Client: The target is the Rv2175c C-terminal domain-containing protein: MTIELDEQTYATLAGPILDQEEFAAALGTTVKGVRSALSDQRIVGVKVGTPKVLHIPEAFLIEAHRANPADVKPEVDAGKRVILPSIQGTIIMLRDMGLNDHEIVIWLFTEHEELGDTPVAMLRRGNRSAVRRAAQSLL

The starting nanobody is: QVQLVESGGGLVQAGGSLRLSCAASGFTFGIAVFAWYRQAPGKEREWVAAIKSRGGNTKYADSVKGRFTISRDNAKNTVYLQMNSLKPEDTAVYYCYVLSFDPYWGQGTQVTVSA

Backbone model:
Amino acid sequence: MTIELDEQTYATLAGPILDQEEFAAALGTTVKGVRSALSDQRIVGVKVGTPKVLHIPEAFLIEAHRANPADVKPEVDAGKRVILPSIQGTIIMLRDMGLNDHEIVIWLFTEHEELGDTPVAMLRRGNRSAVRRAAQSLL
Amino acid sequence: QVQLVESGGGLVQAGGSLRLSCAASGFTFGIAVFAWYRQAPGKEREWVAAIKSRGGNTKYADSVKGRFTISRDNAKNTVYLQMNSLKPEDTAVYYCYVLSFDPYWGQGTQVTVSA
């Protein structure tokens, strides 16, 4: 039995998926910066395609003014995007529970009954506590 | 145990229609994605269509877009593939695929489209 998550299934699950060069461009950094974010568990990706190359969900990026839901100001830097800060804690928690990168991505982008939405959507709206509680119930 | 029960395959004339079904059971996690793949003789298995279990997101291979429709009935954990305007090139074994934390594959159902 093949345990691969192919590119089309991944994109159906997670929406737009970006290779490291595309993600770096979207974040306004270098590929080295993206590799640092991966190493620091601020983001996670899955290798897909032909050839298999790491792709990272675009949904981990959020406009800078939305990264703090309590602070919405008109900004000269409209369209500036940052990594959603609450992703790191969730990735670390899931990995400490024994999930691999494939499983973490699937969990983050699957609707959960107790949340009424996907964990990533909840995090983007600032509801970190509900997502943390849902993750803790896995084990 | 996880079970996938595929049905709806068969022989059909070019231009005809078939509807495939795949009923899924035995999952402990919610289903995230339903998909269909196919494998023609002498070719690699290829993705055909996928649907997110909730929210209505669908994707189609270019070769079937406009002719095939993927849909689901979450109350029955069943995915469907409506295949219209069938061509001999659509002849293949069609596999149900369910992603629920882990991927699961059906046994396949034969679709044969005669000229």

Consultant: All structures and outcomes here are computed predictions, not experimental results.

Client: Numbering each chain sequentially, is the Y97F/L99P design predicted to strengthen or weaken binding?

Consultant: Predicted to weaken it. In the binder's CDR3, Y97 rests against target T9 and L99 against target I106, and the edited nanobody has no reliable placement. Proline may cost a hydrophobic contact and bend the loop, but its effect cannot be separated from losing the tyrosine hydroxyl. The starting sequence remains the working design.

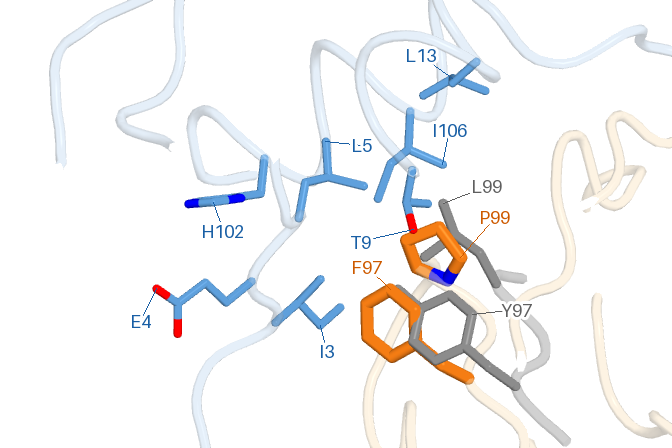
Y97F/L99P near target I3, L5, T9, L13 and I106, with old side chains gray, new ones orange and target residues blue. In every panel, a dashed line is a polar contact in that particular model; the text follows the consensus of the predictions, so the two can differ.

Client: A colleague asks whether A32Y binds more poorly or more strongly than the working design. What is your opinion?

Consultant: More poorly, by prediction. A32 in CDR1 sets its methyl group against target T110, and with tyrosine there no convincing complex emerges. The ring is probably too large for that space, so alanine stays.

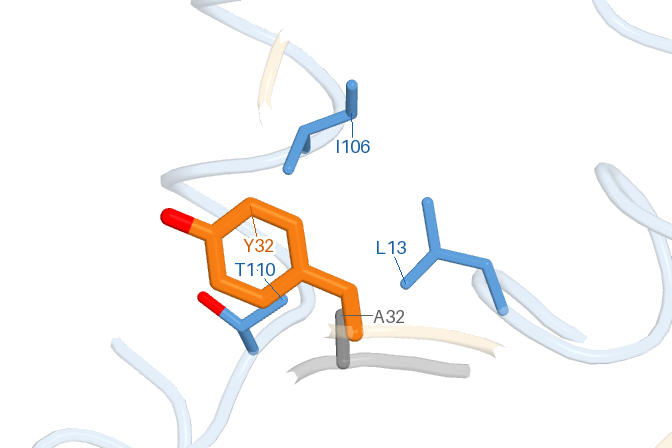
A32Y beside target L13, I106 and T110.

Client: After K52L, is the nanobody a better or worse binder than the working design?

Consultant: It is predicted to be worse. K52 in CDR2 hydrogen-bonds to the target backbone at L13 and F109, whereas the leucine design cannot be placed with confidence. A leucine side chain has no donor to offer backbone carbonyls, which likely explains the loss. The edit is dropped.

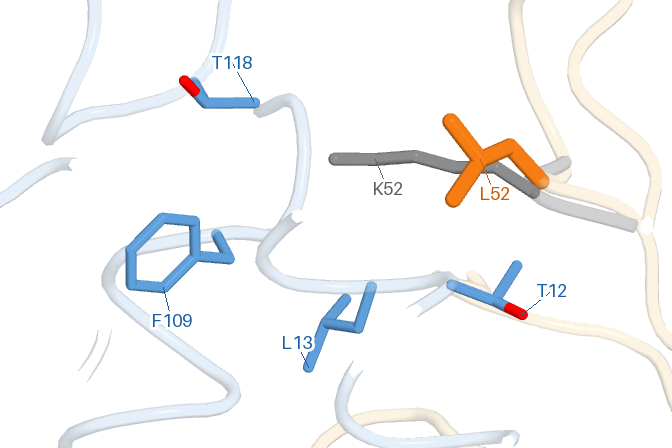
K52L with target T12, L13, F109 and T118.

Client: What's the binding verdict on A50N?

Consultant: Unfavorable: weaker predicted binding. A50 in CDR2 lies against target T12, and with asparagine the binding arrangement becomes uncertain. A larger, polar amide may crowd this spot without finding hydrogen-bond partners to replace water. The working design keeps A50.

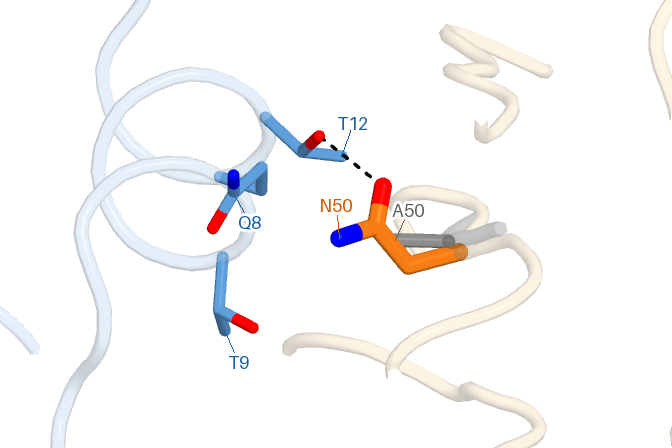
A50N next to target Q8, T9 and T12.

Client: Is K52Y predicted to strengthen or weaken binding?

Consultant: Predicted to weaken it, so lysine stays. Its bonds to the backbone of target L13 and F109 give way to an unsettled complex. Tyrosine can donate a hydrogen bond, but like leucine it lacks the flexible, positively charged tip that this site appears to suit.

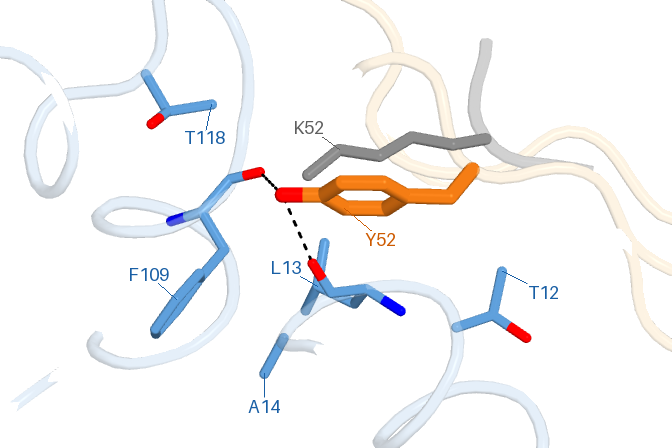
K52Y among target T12, L13, A14, F109 and T118.

Client: My colleague and I are debating F29W/K52Y. How do you think it compares with the working design?

Consultant: It is expected to bind more poorly and is set aside. Beforehand, F29 in CDR1 touches target L138 and K52 holds the target backbone; afterwards, no contacts can be trusted. K52Y is already unfavorable alone, so this says little about tryptophan, except that it does not rescue the design.

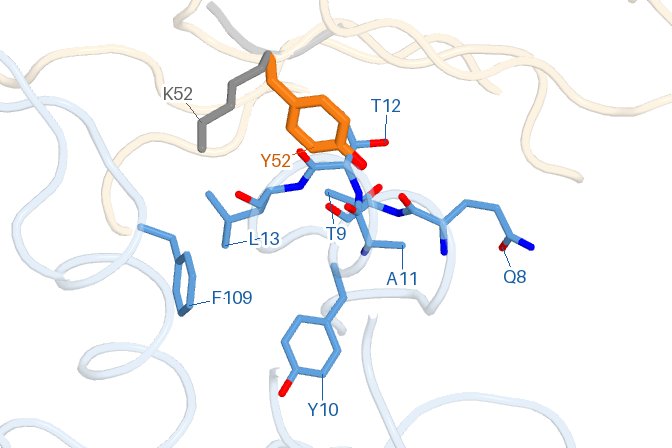
K52Y in the F29W/K52Y design, laid onto the earlier design's pose, with target Q8 through L13 and F109.

Client: Does R54G leave the nanobody a better or worse binder than the working design?

Consultant: A far better one, in the prediction. R54 in CDR2 leans on target E111 and forms a salt bridge with it, while glycine only grazes that residue. Elsewhere, binder N57 gains a hydrogen bond to the backbone of target T12.

A salt bridge can be worth little once the costs of shedding water and immobilizing a long side chain are paid. Glycine may also let the loop settle more comfortably, though the contacts alone do not explain so large a gain. R54G enters the working design.

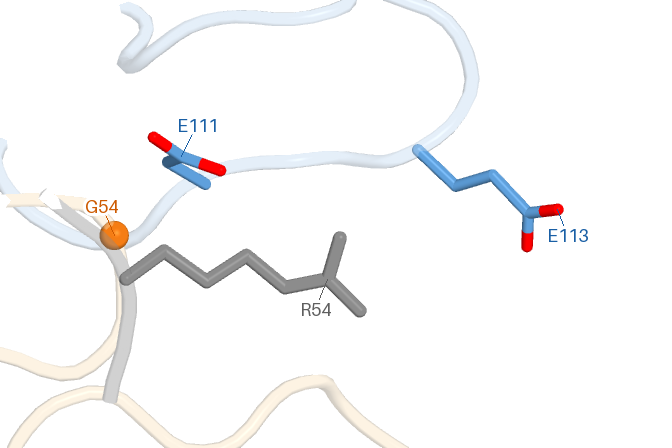
R54G near target E111 and E113.

Client: What's the verdict on A32Y, now with G54 in place?

Consultant: Unfavorable: much weaker predicted binding. Alanine still meets target T110, and tyrosine again leaves the nanobody without a dependable position. The CDR2 edit apparently makes no room for a ring in CDR1, and A32 is retained.

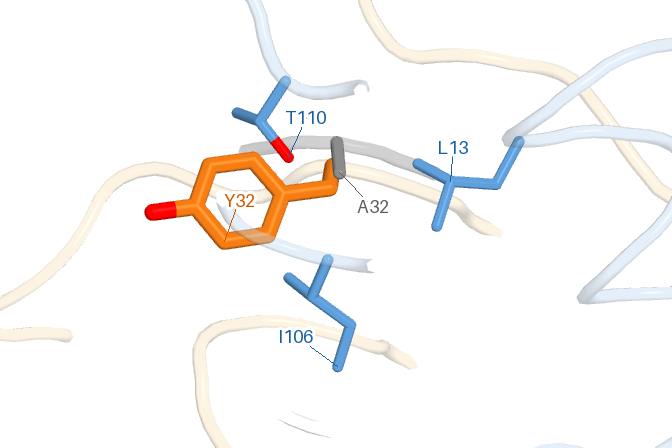
A32Y on the G54 background, with target L13, I106 and T110.

Client: Is A32I predicted to strengthen or weaken binding?

Consultant: Predicted to weaken it greatly. In place of alanine's contact with target T110, there is no well-defined interface. Isoleucine is nonpolar and smaller than tyrosine, but it branches close to the backbone. Together, the edits suggest that space matters more here than added hydrophobic surface. Alanine stays.

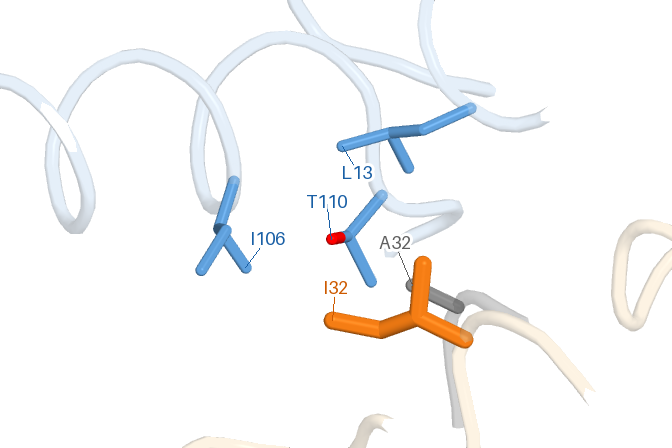
A32I alongside target L13, I106 and T110.

Client: My colleague wonders about V33L. In your opinion, does it bind more strongly or more poorly than the working design?

Consultant: More poorly, as modelled. V33 in CDR1 nestles against target T9, T12 and L13. Leucine keeps the threonines but loses L13, and binder N57 loses its bond to the target's T12 backbone. The longer side chain seems to fit less closely and may shift neighboring CDR2. Valine is kept.

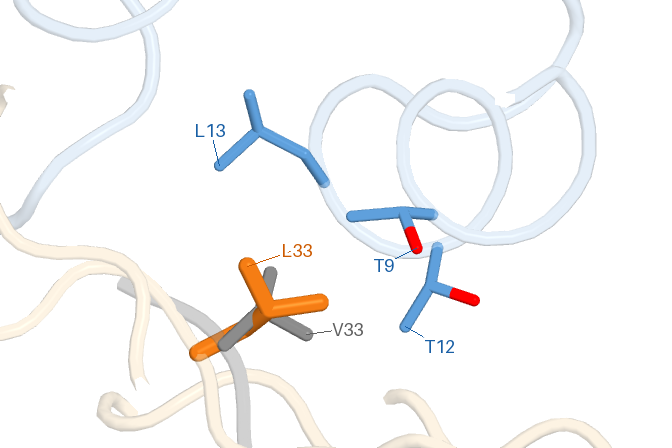
V33L facing target T9, T12 and L13.

Client: With K59S, is this a worse or a better binder than the working design?

Consultant: It is predicted to bind worse. K59 in CDR2 lies along target A11 and T12. Serine makes a hydrogen bond to T12 instead, while binder V33 loses its contact with that residue. Lysine's long hydrocarbon stem plausibly supplies packing that the new bond cannot repay, so K59 remains.

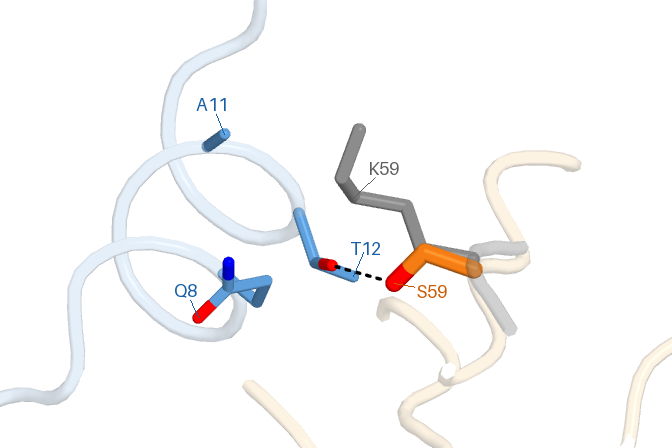
K59S by target Q8, A11 and T12.

Client: What's the binding verdict on V33T?

Consultant: Unfavorable: computed binding is far weaker. Valine contacts target T9, T12 and L13, but the threonine design finds no credible fit. Threonine has nearly the same shape, with a hydroxyl replacing a methyl, so burying a polar group is the likely penalty. V33 stays, apparently suited by both shape and nonpolar character.

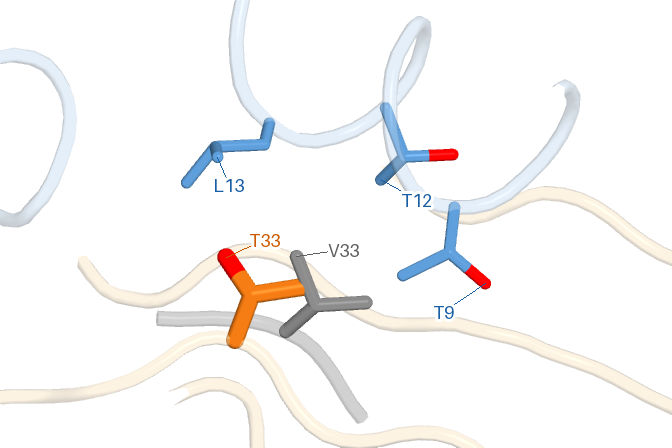
V33T with target T9, T12 and L13.

Client: Is V33L/Y97L predicted to strengthen or weaken binding?

Consultant: Predicted to weaken it. Binder L33 again reaches target T9 and T12 but misses L13. In CDR3, Y97 only brushes target E4 and T9 at this stage, and leucine there makes no lasting contact. Since V33L is unfavorable alone, the contribution of Y97L is unclear. Neither is carried forward.

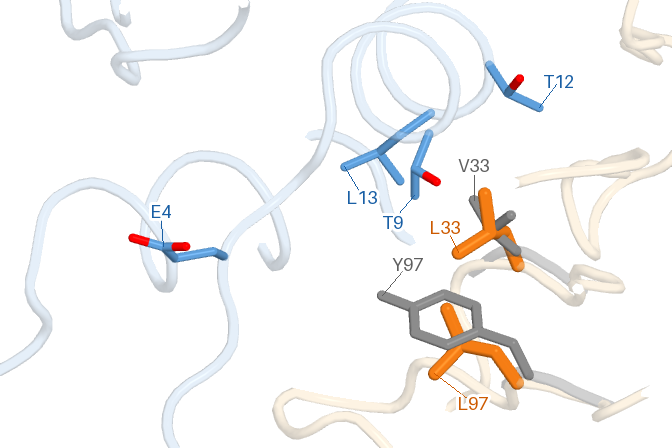
V33L/Y97L near target E4, T9, T12 and L13.

Client: My colleague raises L99E. I would value your opinion on how it binds relative to the working design.

Consultant: Far more poorly, according to the prediction. Binder L99 makes a hydrophobic contact with target I106, and with glutamate the complex is poorly defined. Pressing a charge against a nonpolar surface is probably costly. This agrees with the earlier design containing L99P, and leucine is retained.

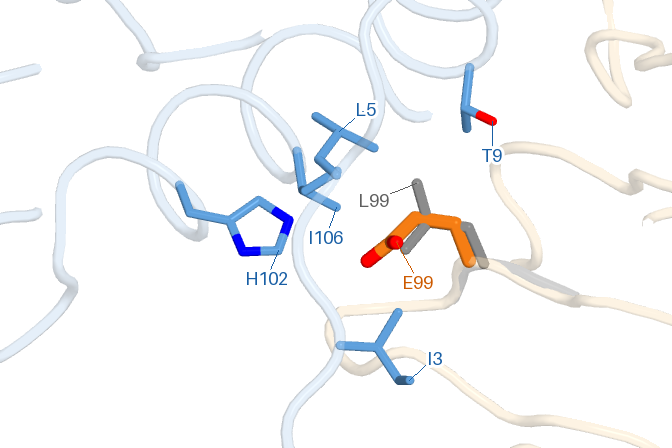
L99E among target I3, L5, T9, H102 and I106.

Client: After D102S, is the nanobody a better or worse binder than the working design?

Consultant: It is predicted to bind better. D102 in CDR3 sits close to target E103, bringing negative charges together. Serine makes no persistent target contact in this design, so the gain most likely comes from relieving that repulsion. D102S joins R54G in the working design.

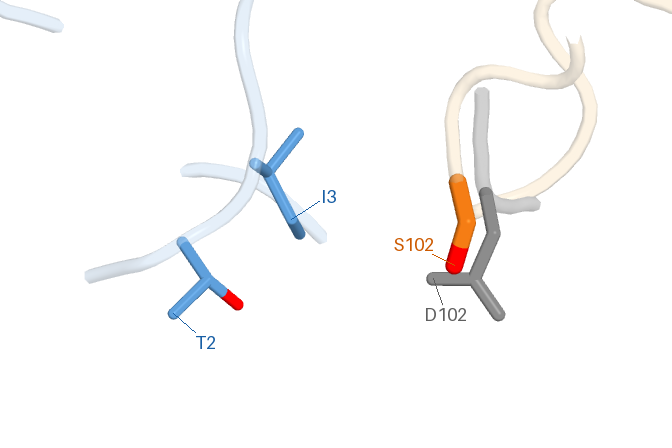
D102S beside target T2 and I3.

Client: What's the binding verdict on I31L/S100T?

Consultant: Unfavorable: much weaker binding is expected. Binder position 31 in CDR1 only skims target T110, whether isoleucine or leucine. S100 in CDR3 has no stable target contact, and threonine just reaches target I106. These marginal contacts do not explain the drop. Altered branching might disturb the loops, but neither edit is isolated, and both are dropped.

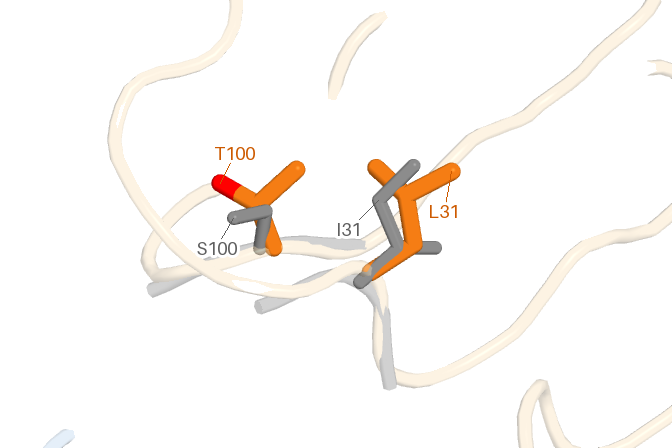
I31L/S100T, with no target residue near enough to be drawn.

Client: Is G55S/N57T predicted to strengthen or weaken binding?

Consultant: Predicted to strengthen it. Both positions are in CDR2, and 55 has no consistent target contact before or after. N57 hydrogen-bonds to the backbone of target A11 and T12, whereas threonine touches T12 only lightly. Meanwhile, binder K52 gains packing against target T12, and binder L99 against target L13. Closer seating may outweigh the lost bonds, though neither edit can be credited alone. Both enter the working design.

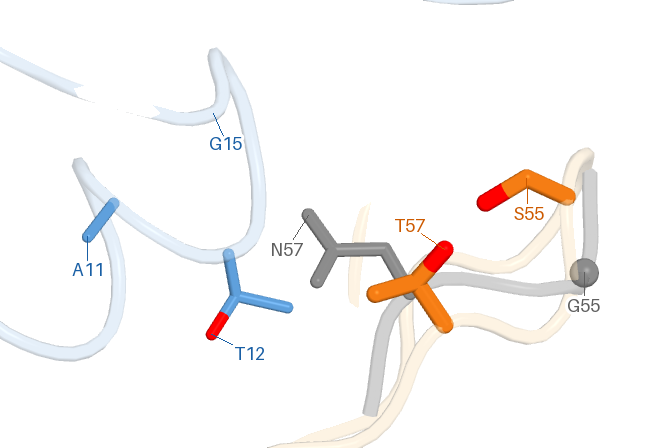
G55S/N57T near target A11, T12 and G15.

Client: Which design is best overall?

Consultant: R54G/G55S/N57T/D102S, which is predicted to bind far better than the start and has a confidently modelled interface. Its sequence is: QVQLVESGGGLVQAGGSLRLSCAASGFTFGIAVFAWYRQAPGKEREWVAAIKSGSGTTKYADSVKGRFTISRDNAKNTVYLQMNSLKPEDTAVYYCYVLSFSPYWGQGTQVTVSA

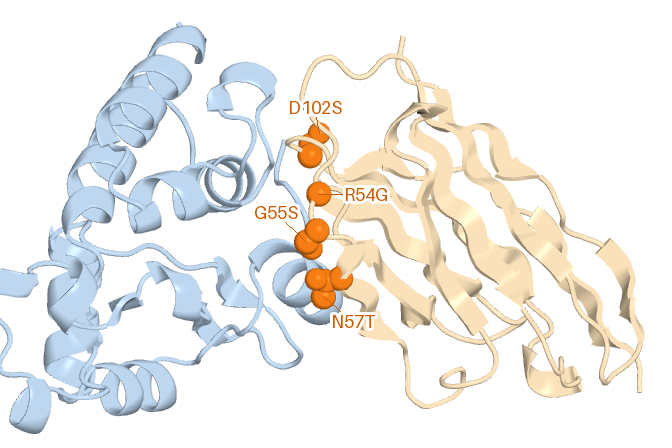
The whole final complex, with the target pale blue, the binder pale orange and side chains that differ from the start as orange spheres.

Client: What does this target want from a binder?

Consultant: The predictions favor close packing against its helical residues. Binder V33 covers target T9, T12 and L13, supported by A50 and K59 at T12 and by Y97 at T9. Binder L99 spans target L5, L13 and I106, while K52 bonds to the target backbone at L13 and F109. The framework contributes too: Y37 hydrogen-bonds to target D6 and T9, and W47 meets target Q8.

In CDR1, A32 sits on target T110, and F29 now lies against target W107, T110 and H112. In CDR3, F101 contacts the target's own L99 and E103, while S102 and P103 rest on target I3.

For the binder's side chains, the predictions favor small alanines at 32 and 50, compact nonpolar valine at 33, lysines at 52 and 59, and hydrophobic leucine at 99. They also prefer glycine to arginine at 54, serine and threonine together at 55 and 57, and neutral serine at 102. They argue against bulk at 32 or 50, extra length or polarity at 33, the I31L/S100T pair, and negative charge at binder 99 or near target E103. Overall, they favor preserving the closely packed center and adjusting the loop positions around it, even at the price of a salt bridge or hydrogen bond.